Interviewer: This site on the HMA domain-containing protein mixes acidic and basic side chains with small hydrophobic patches. How does a nanobody cover such a surface without burying charges that lack a partner?

The target sequence: MKLFIYGTDIDTKKKEDSIRQLFNQDNNIINVSIDLEDVDNVLRIEATDITTEADIINKVKEKGFNCMELAD

The starting nanobody: QVQLQESGGGLVQPGGSLRLSCAASGFTISDYDMYWVRQAPEKGLEWVSTIDSNGNNKYYKDSVKGRFTVSRDNAKNTLYLQMNSLKPEDAAQYYCAALRRKHREFEDYRGQGTQVTVSS

Computed backbone of the complex, before any changes:
Amino acid sequence: MKLFIYGTDIDTKKKEDSIRQLFNQDNNIINVSIDLEDVDNVLRIEATDITTEADIINKVKEKGFNCMELAD
Amino acid sequence: QVQLQESGGGLVQPGGSLRLSCAASGFTISDYDMYWVRQAPEKGLEWVSTIDSNGNNKYYKDSVKGRFTVSRDNAKNTLYLQMNSLKPEDAAQYYCAALRRKHREFEDYRGQGTQVTVSS
Repeated sequence: MKLFIYGTDIDTKKKEDSIRQLFNQDNNIINVSIDLEDVDNVLRIEATDITTEADIINKVKEKGFNCMELAD
Repeated sequence: QVQLQESGGGLVQPGGSLRLSCAASGFTISDYDMYWVRQAPEKGLEWVSTIDSNGNNKYYKDSVKGRFTVSRDNAKNTLYLQMNSLKPEDAAQYYCAALRRKHREFEDYRGQGTQVTVSS
């Protein structure tokens, strides 16, 4: 199991629903969460071990959104 | 002490129904998104359903849509999964989980699961 956490421009409930519908079709995605109230609109994806960072980023970009790494 | 405790699993015939419960203690579920995942023998975890913190948005894996209904009762601190028209492929250990966003980090909890067996 892998965890992916990114900042995004997914800043409305409608955008969140769109991205959830896309990831819910993927059997390798265990959970999708977006914090709409965070200034970076943080996306958290829990996924199976075969999922790669590219898999997540490409799906987000396919919907017209951006991902960026969060520095701590 | 935070705990999620699933119950309501058991043996059912194909086409039957079960209602799973997930009782939370040590925290209140009202601030949490809640979700169900399942694991069949020799398989990985599979997402089943999610319900947001206020219960307004519910999401289902395509294979269970129309058969399963997720719900929550925040006053009883409990999550539910109504499973109708059960199939052999639904047999699994079912886990409930809670997730809340907390400034660039997430608080998540997962229960120990309840077994659902579907046999002809």

Designer: We can compare replacements against the baseline, meaning the best design so far. All structures and outcomes here are inferred from computational predictions, not measured. Numbering is sequential along each chain, not by an antibody scheme.

Interviewer: Does His103→Tyr, in the binder's CDR3 loop, disrupt association?

Designer: No, predicted association is about the same, so His103 stays. Histidine has no steady contact here, while tyrosine reaches target Asp38 without evident benefit.

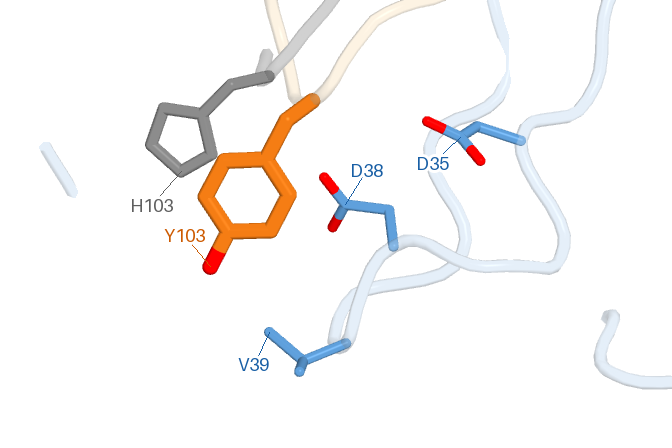
His103→Tyr near target Asp35, Asp38 and Val39, with the old side chain gray, the new orange and target residues blue. Each close-up shows one of several predicted models, with close polar atoms joined by dashes; some don't hold up in repeat predictions, and the text doesn't count them.

Interviewer: How would Phe106→Gln + Asp108→Ser, also in CDR3, change the interaction?

Designer: It would likely weaken it. In the baseline, Phe106 rests against target Val42 and Arg44, and Asp108 forms a salt bridge with that arginine. The variant cannot be placed reliably, and losing either ring or charge could be responsible.

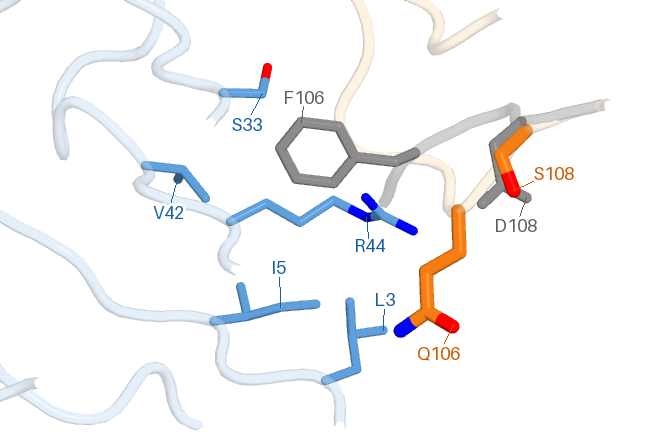
Phe106→Gln + Asp108→Ser, overlaid on the baseline pose near target Val42 and Arg44.

Interviewer: Rate Arg101→Ser + Phe106→Glu as positive, negative or null for affinity.

Designer: Negative, most likely. Arg101 pairs with target Asp35 and Asp38, while both original residues touch target Val42. No dependable pose emerges, but removing a positive charge and adding an acid plausibly suits this acidic patch poorly.

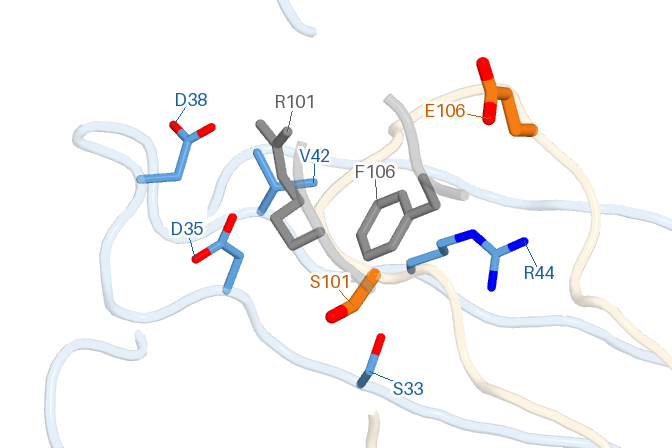
Arg101→Ser + Phe106→Glu near target Asp35, Asp38, Val42 and Arg44.

Interviewer: Does Asn54→Ser, in CDR2, sacrifice binding strength?

Designer: No, predicted strength improves, and Ser54 joins the baseline. Neither side chain touches the target steadily. Binder Arg104 gains a salt bridge to target Asp38, but no local contact explains the result.

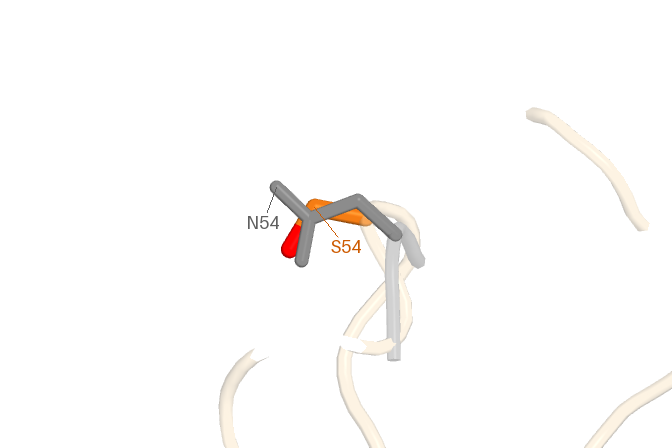
Asn54→Ser, with no target residue close enough to draw.

Interviewer: How does Arg101→Ile stack up against that baseline?

Designer: Behind it in modelled binding. Isoleucine meets target Arg44 but gives up the salt bridges to target Asp35 and Asp38. Binder Arg104 also loses target Asp38, and binder Phe106 loses target Val42. The new packing apparently cannot compensate.

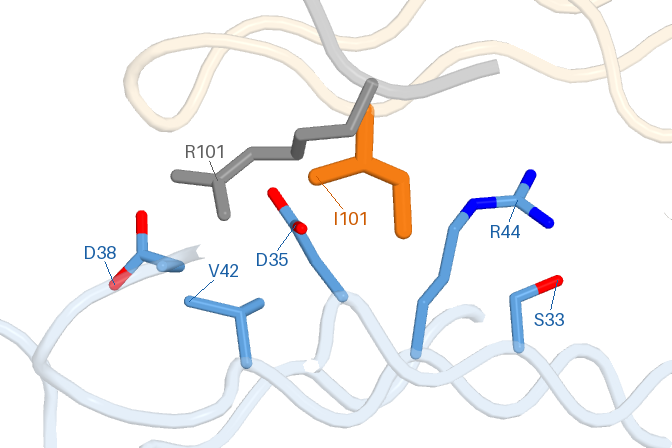
Arg101→Ile near target Asp35, Asp38 and Arg44.

Interviewer: Does Tyr35→Ser + Tyr59→Glu hurt binding?

Designer: Yes, predicted binding suffers badly. In CDR1, Tyr35 touches target Asn31 and hydrogen-bonds to target Glu46. In CDR2, Tyr59 bonds to the target's Lys13 and Asp17 and lies against its Arg20. The variant's placement is uncertain, though glutamate might repel that aspartate.

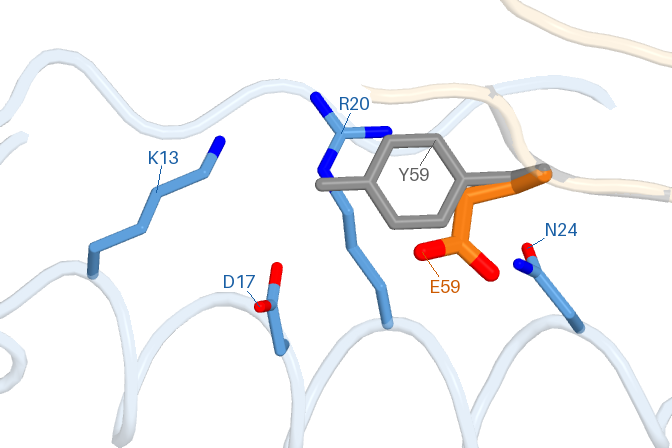
Tyr59→Glu, overlaid on the baseline pose near target Lys13, Asp17 and Arg20.

Interviewer: Does Asn57→Gly + Phe106→Glu disrupt association?

Designer: Yes, severely, in the prediction, leaving no trustworthy pose. Glycine removes the CDR2 side chain touching target Lys13. Glutamate puts charge where the ring met target Ile5, Val42 and Arg44, a partly greasy patch where shedding water could be costly.

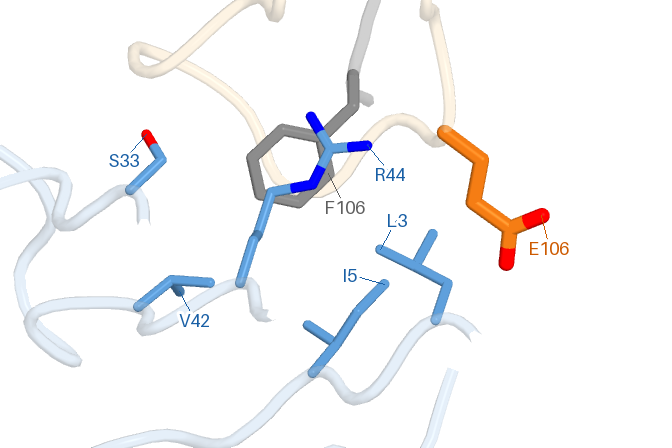
Phe106→Glu near target Ile5, Val42 and Arg44.

Interviewer: How would Arg101→Ile + Asp108→Glu change the interaction?

Designer: It is predicted to strengthen it, and both are carried forward. Ile101 trades arginine's salt bridges for packing against target Asp35 and Arg44. Glu108 keeps the bridge to that arginine, despite nearby target Glu46. Binder His103 gains hydrogen bonds to target Asp35 and Asp38, though binder Tyr35 loses its bond to target Glu46.

Since Ile101 alone falls behind, Glu108 makes the difference in this pairing. Perhaps its longer reach lets the loop settle differently.

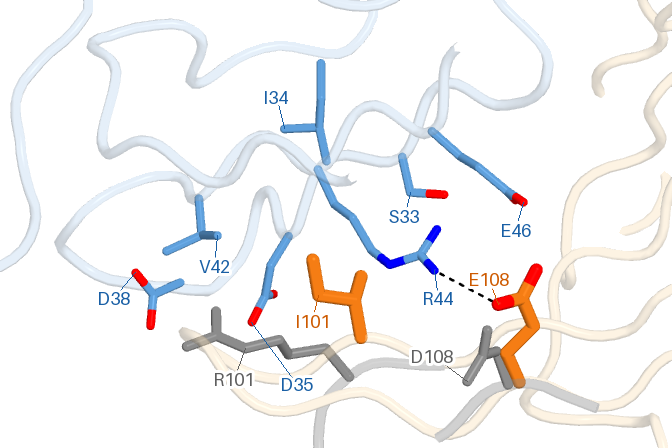
Arg101→Ile + Asp108→Glu near target Asp35, Asp38, Arg44 and Glu46.

Interviewer: Is His103→Lys + Arg104→Tyr positive, negative or null for affinity?

Designer: Strongly negative, most likely. Besides those His103 bonds, the baseline has Arg104 hydrogen-bonding to the backbone of target Leu70 and Ala71. The replacements may not reproduce that geometry, but their arrangement is unresolved.

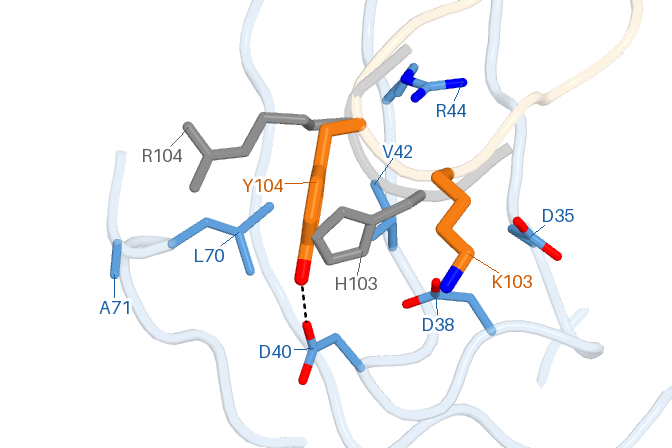
His103→Lys + Arg104→Tyr near target Asp35, Asp38, Leu70 and Ala71.

Interviewer: Does Tyr35→His + Leu99→Glu sacrifice strength?

Designer: Yes, expected strength drops sharply, with no reliable placement. Tyr35 covers target Asn31, and CDR3's Leu99 leans on target Arg44. An acid could pair with arginine, but this spot may need nonpolar packing instead.

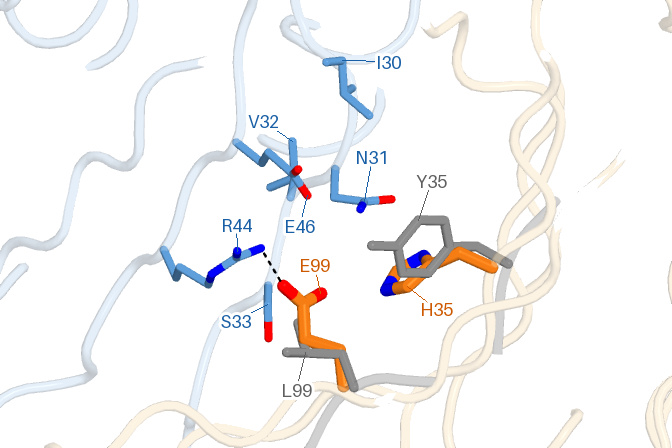
Tyr35→His + Leu99→Glu near target Asn31, Arg44 and Glu46.

Interviewer: How does Tyr59→Trp + Phe106→Ile compare with the baseline?

Designer: It trails in predicted binding. Tryptophan keeps the hydrogen bond to target Asp17 and contact with target Arg20, but no longer packs against the aspartate. Ile106 retains target Arg44 while exchanging target Leu3 for Ile5. Either shape may fit less snugly.

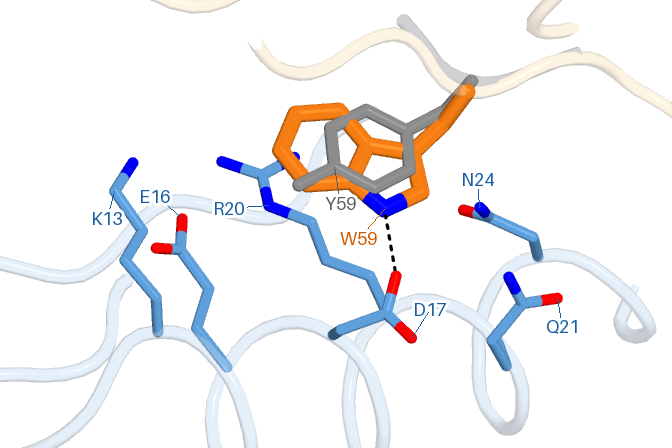
Tyr59→Trp near target Asp17 and Arg20.

Interviewer: Does Phe106→Tyr + Glu108→Trp hurt binding?

Designer: Yes, computed binding falls steeply. Tyrosine adds a hydroxyl to the ring beside target Leu3 and Arg44, while bulky tryptophan cannot form the salt bridge to that arginine. Without a credible pose, both remain suspects.

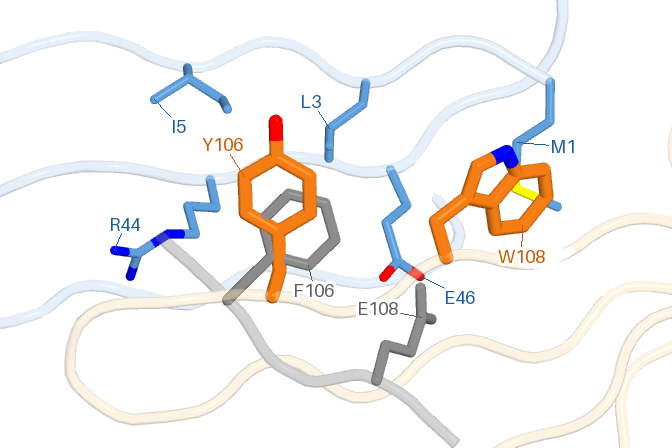
Phe106→Tyr + Glu108→Trp near target Leu3, Arg44 and Glu46.

Interviewer: Does Tyr35→Thr disrupt association?

Designer: No, modelled association is essentially unaffected, and the baseline keeps Tyr35. Threonine only grazes target Asn31, but binder Leu99 shifts there from target Arg44, possibly compensating. Even binder Glu108 losing its salt bridge brings no clear net cost.

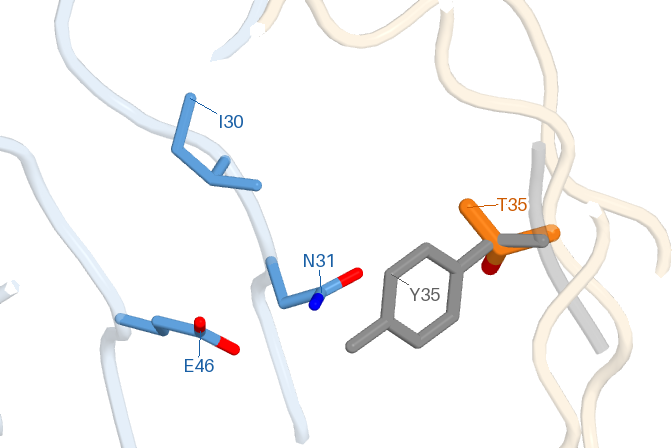
Tyr35→Thr near target Ile30, Asn31 and Glu46.

Interviewer: How would Tyr59→Asn + Lys102→Glu change the interaction?

Designer: It would likely weaken it greatly, and the pose becomes uncertain. Asparagine may be too short to replace tyrosine against target Asp17 and Arg20. CDR3's Lys102 only brushes target Asp35, but reversing its charge could bring repulsion.

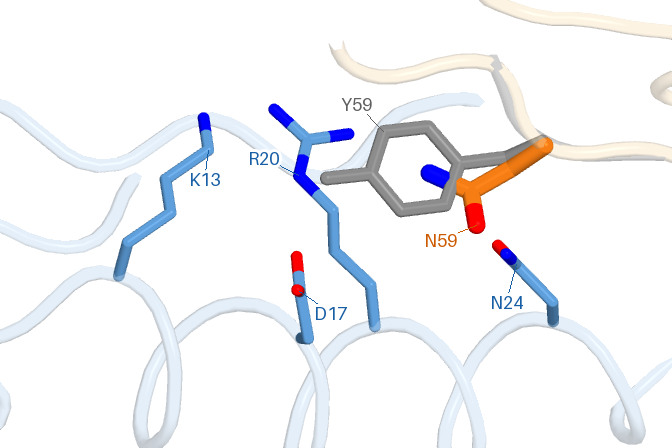
Tyr59→Asn, overlaid on the baseline pose near target Asp17 and Arg20.

Interviewer: How would you rate Arg104→Leu + Phe106→Ile for affinity?

Designer: Negative, most likely. Leucine's side chain cannot make arginine's hydrogen bonds to the target backbone, and only skims target Val42 and Leu70. Ile106 again swaps target Leu3 for Ile5. This step cannot separate their effects.

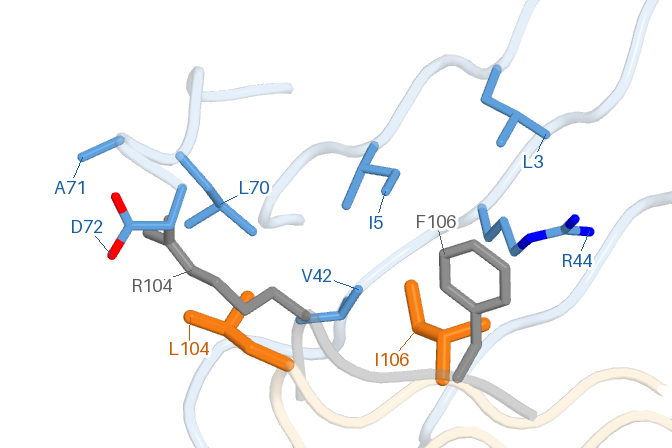
Arg104→Leu + Phe106→Ile near target Leu3, Ile5, Val42 and Leu70.

Interviewer: Does Gly55→Asp + Asn57→Thr, in CDR2, sacrifice strength?

Designer: No, predicted strength improves, and both enter the baseline. Where glycine had no steady contact, Asp55 forms a salt bridge with target Lys13. Thr57 hydrogen-bonds to this lysine, which asparagine merely touched, and binder Ser54 gains bonds to target Lys13 and Glu16. Surrounding the lysine with oxygen partners plausibly explains the joint gain.

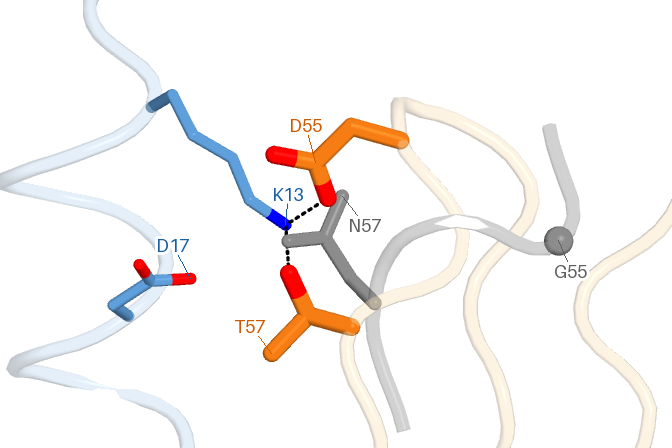
Gly55→Asp + Asn57→Thr near target Lys13 and Asp17.

Interviewer: How does Asp33→Asn + Glu108→Trp stack up?

Designer: Far behind in predicted binding, with no convincing pose. CDR1's Asp33 pairs with target Arg20, and Glu108 with target Arg44. Losing these charges, or adding tryptophan's bulk, could explain it.

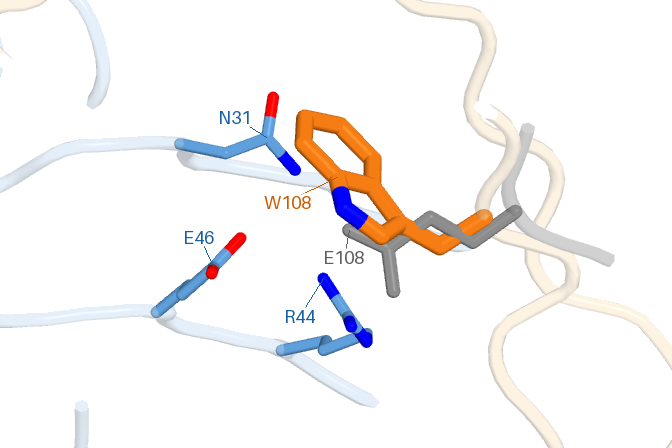
Glu108→Trp, overlaid on the baseline pose near target Asn31, Arg44 and Glu46.

Interviewer: Which design comes out best overall?

Designer: The one carrying Asn54→Ser + Gly55→Asp + Asn57→Thr + Arg101→Ile + Asp108→Glu. Its predicted binding is far better than the start's, with a confidently modelled interface.

Its sequence: QVQLQESGGGLVQPGGSLRLSCAASGFTISDYDMYWVRQAPEKGLEWVSTIDSSDNTKYYKDSVKGRFTVSRDNAKNTLYLQMNSLKPEDAAQYYCAALRIKHREFEEYRGQGTQVTVSS

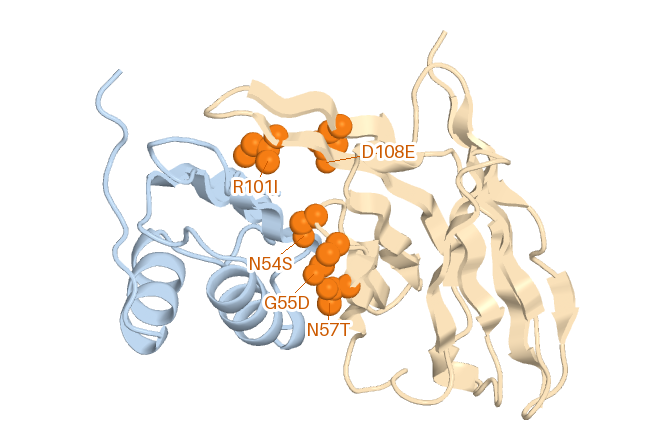
The final complex, with the target pale blue, the binder pale orange and side chains that differ from the start as orange spheres.

Interviewer: So what does this target want from a binder?

Designer: Along the target's helix, the predictions favor small polar or acidic binder residues, Ser54, Asp55 and Thr57, around target Lys13. Binder Tyr59 spans target Asp17 and Arg20, with binder Asp33 countering that arginine.

Across the strands, they favor surrounding target Arg44 with the binder's nonpolar Leu99, Ile101 and Phe106 and acidic Glu108, with Ile101 favored only alongside Glu108. Binder His103 supplies hydrogen bonds to target Asp35 and Asp38, and binder Arg104 reaches target Leu70. Framework Leu45 and Trp47 cover target Ile30, though neither is varied, and binder position 35 tolerates threonine.

The predictions disfavor acids at binder positions 59, 99, 102 and 106, tryptophan at 108, and giving up Tyr59, Arg104 or Phe106. Those warnings all come from paired replacements, so each position's share remains uncertain.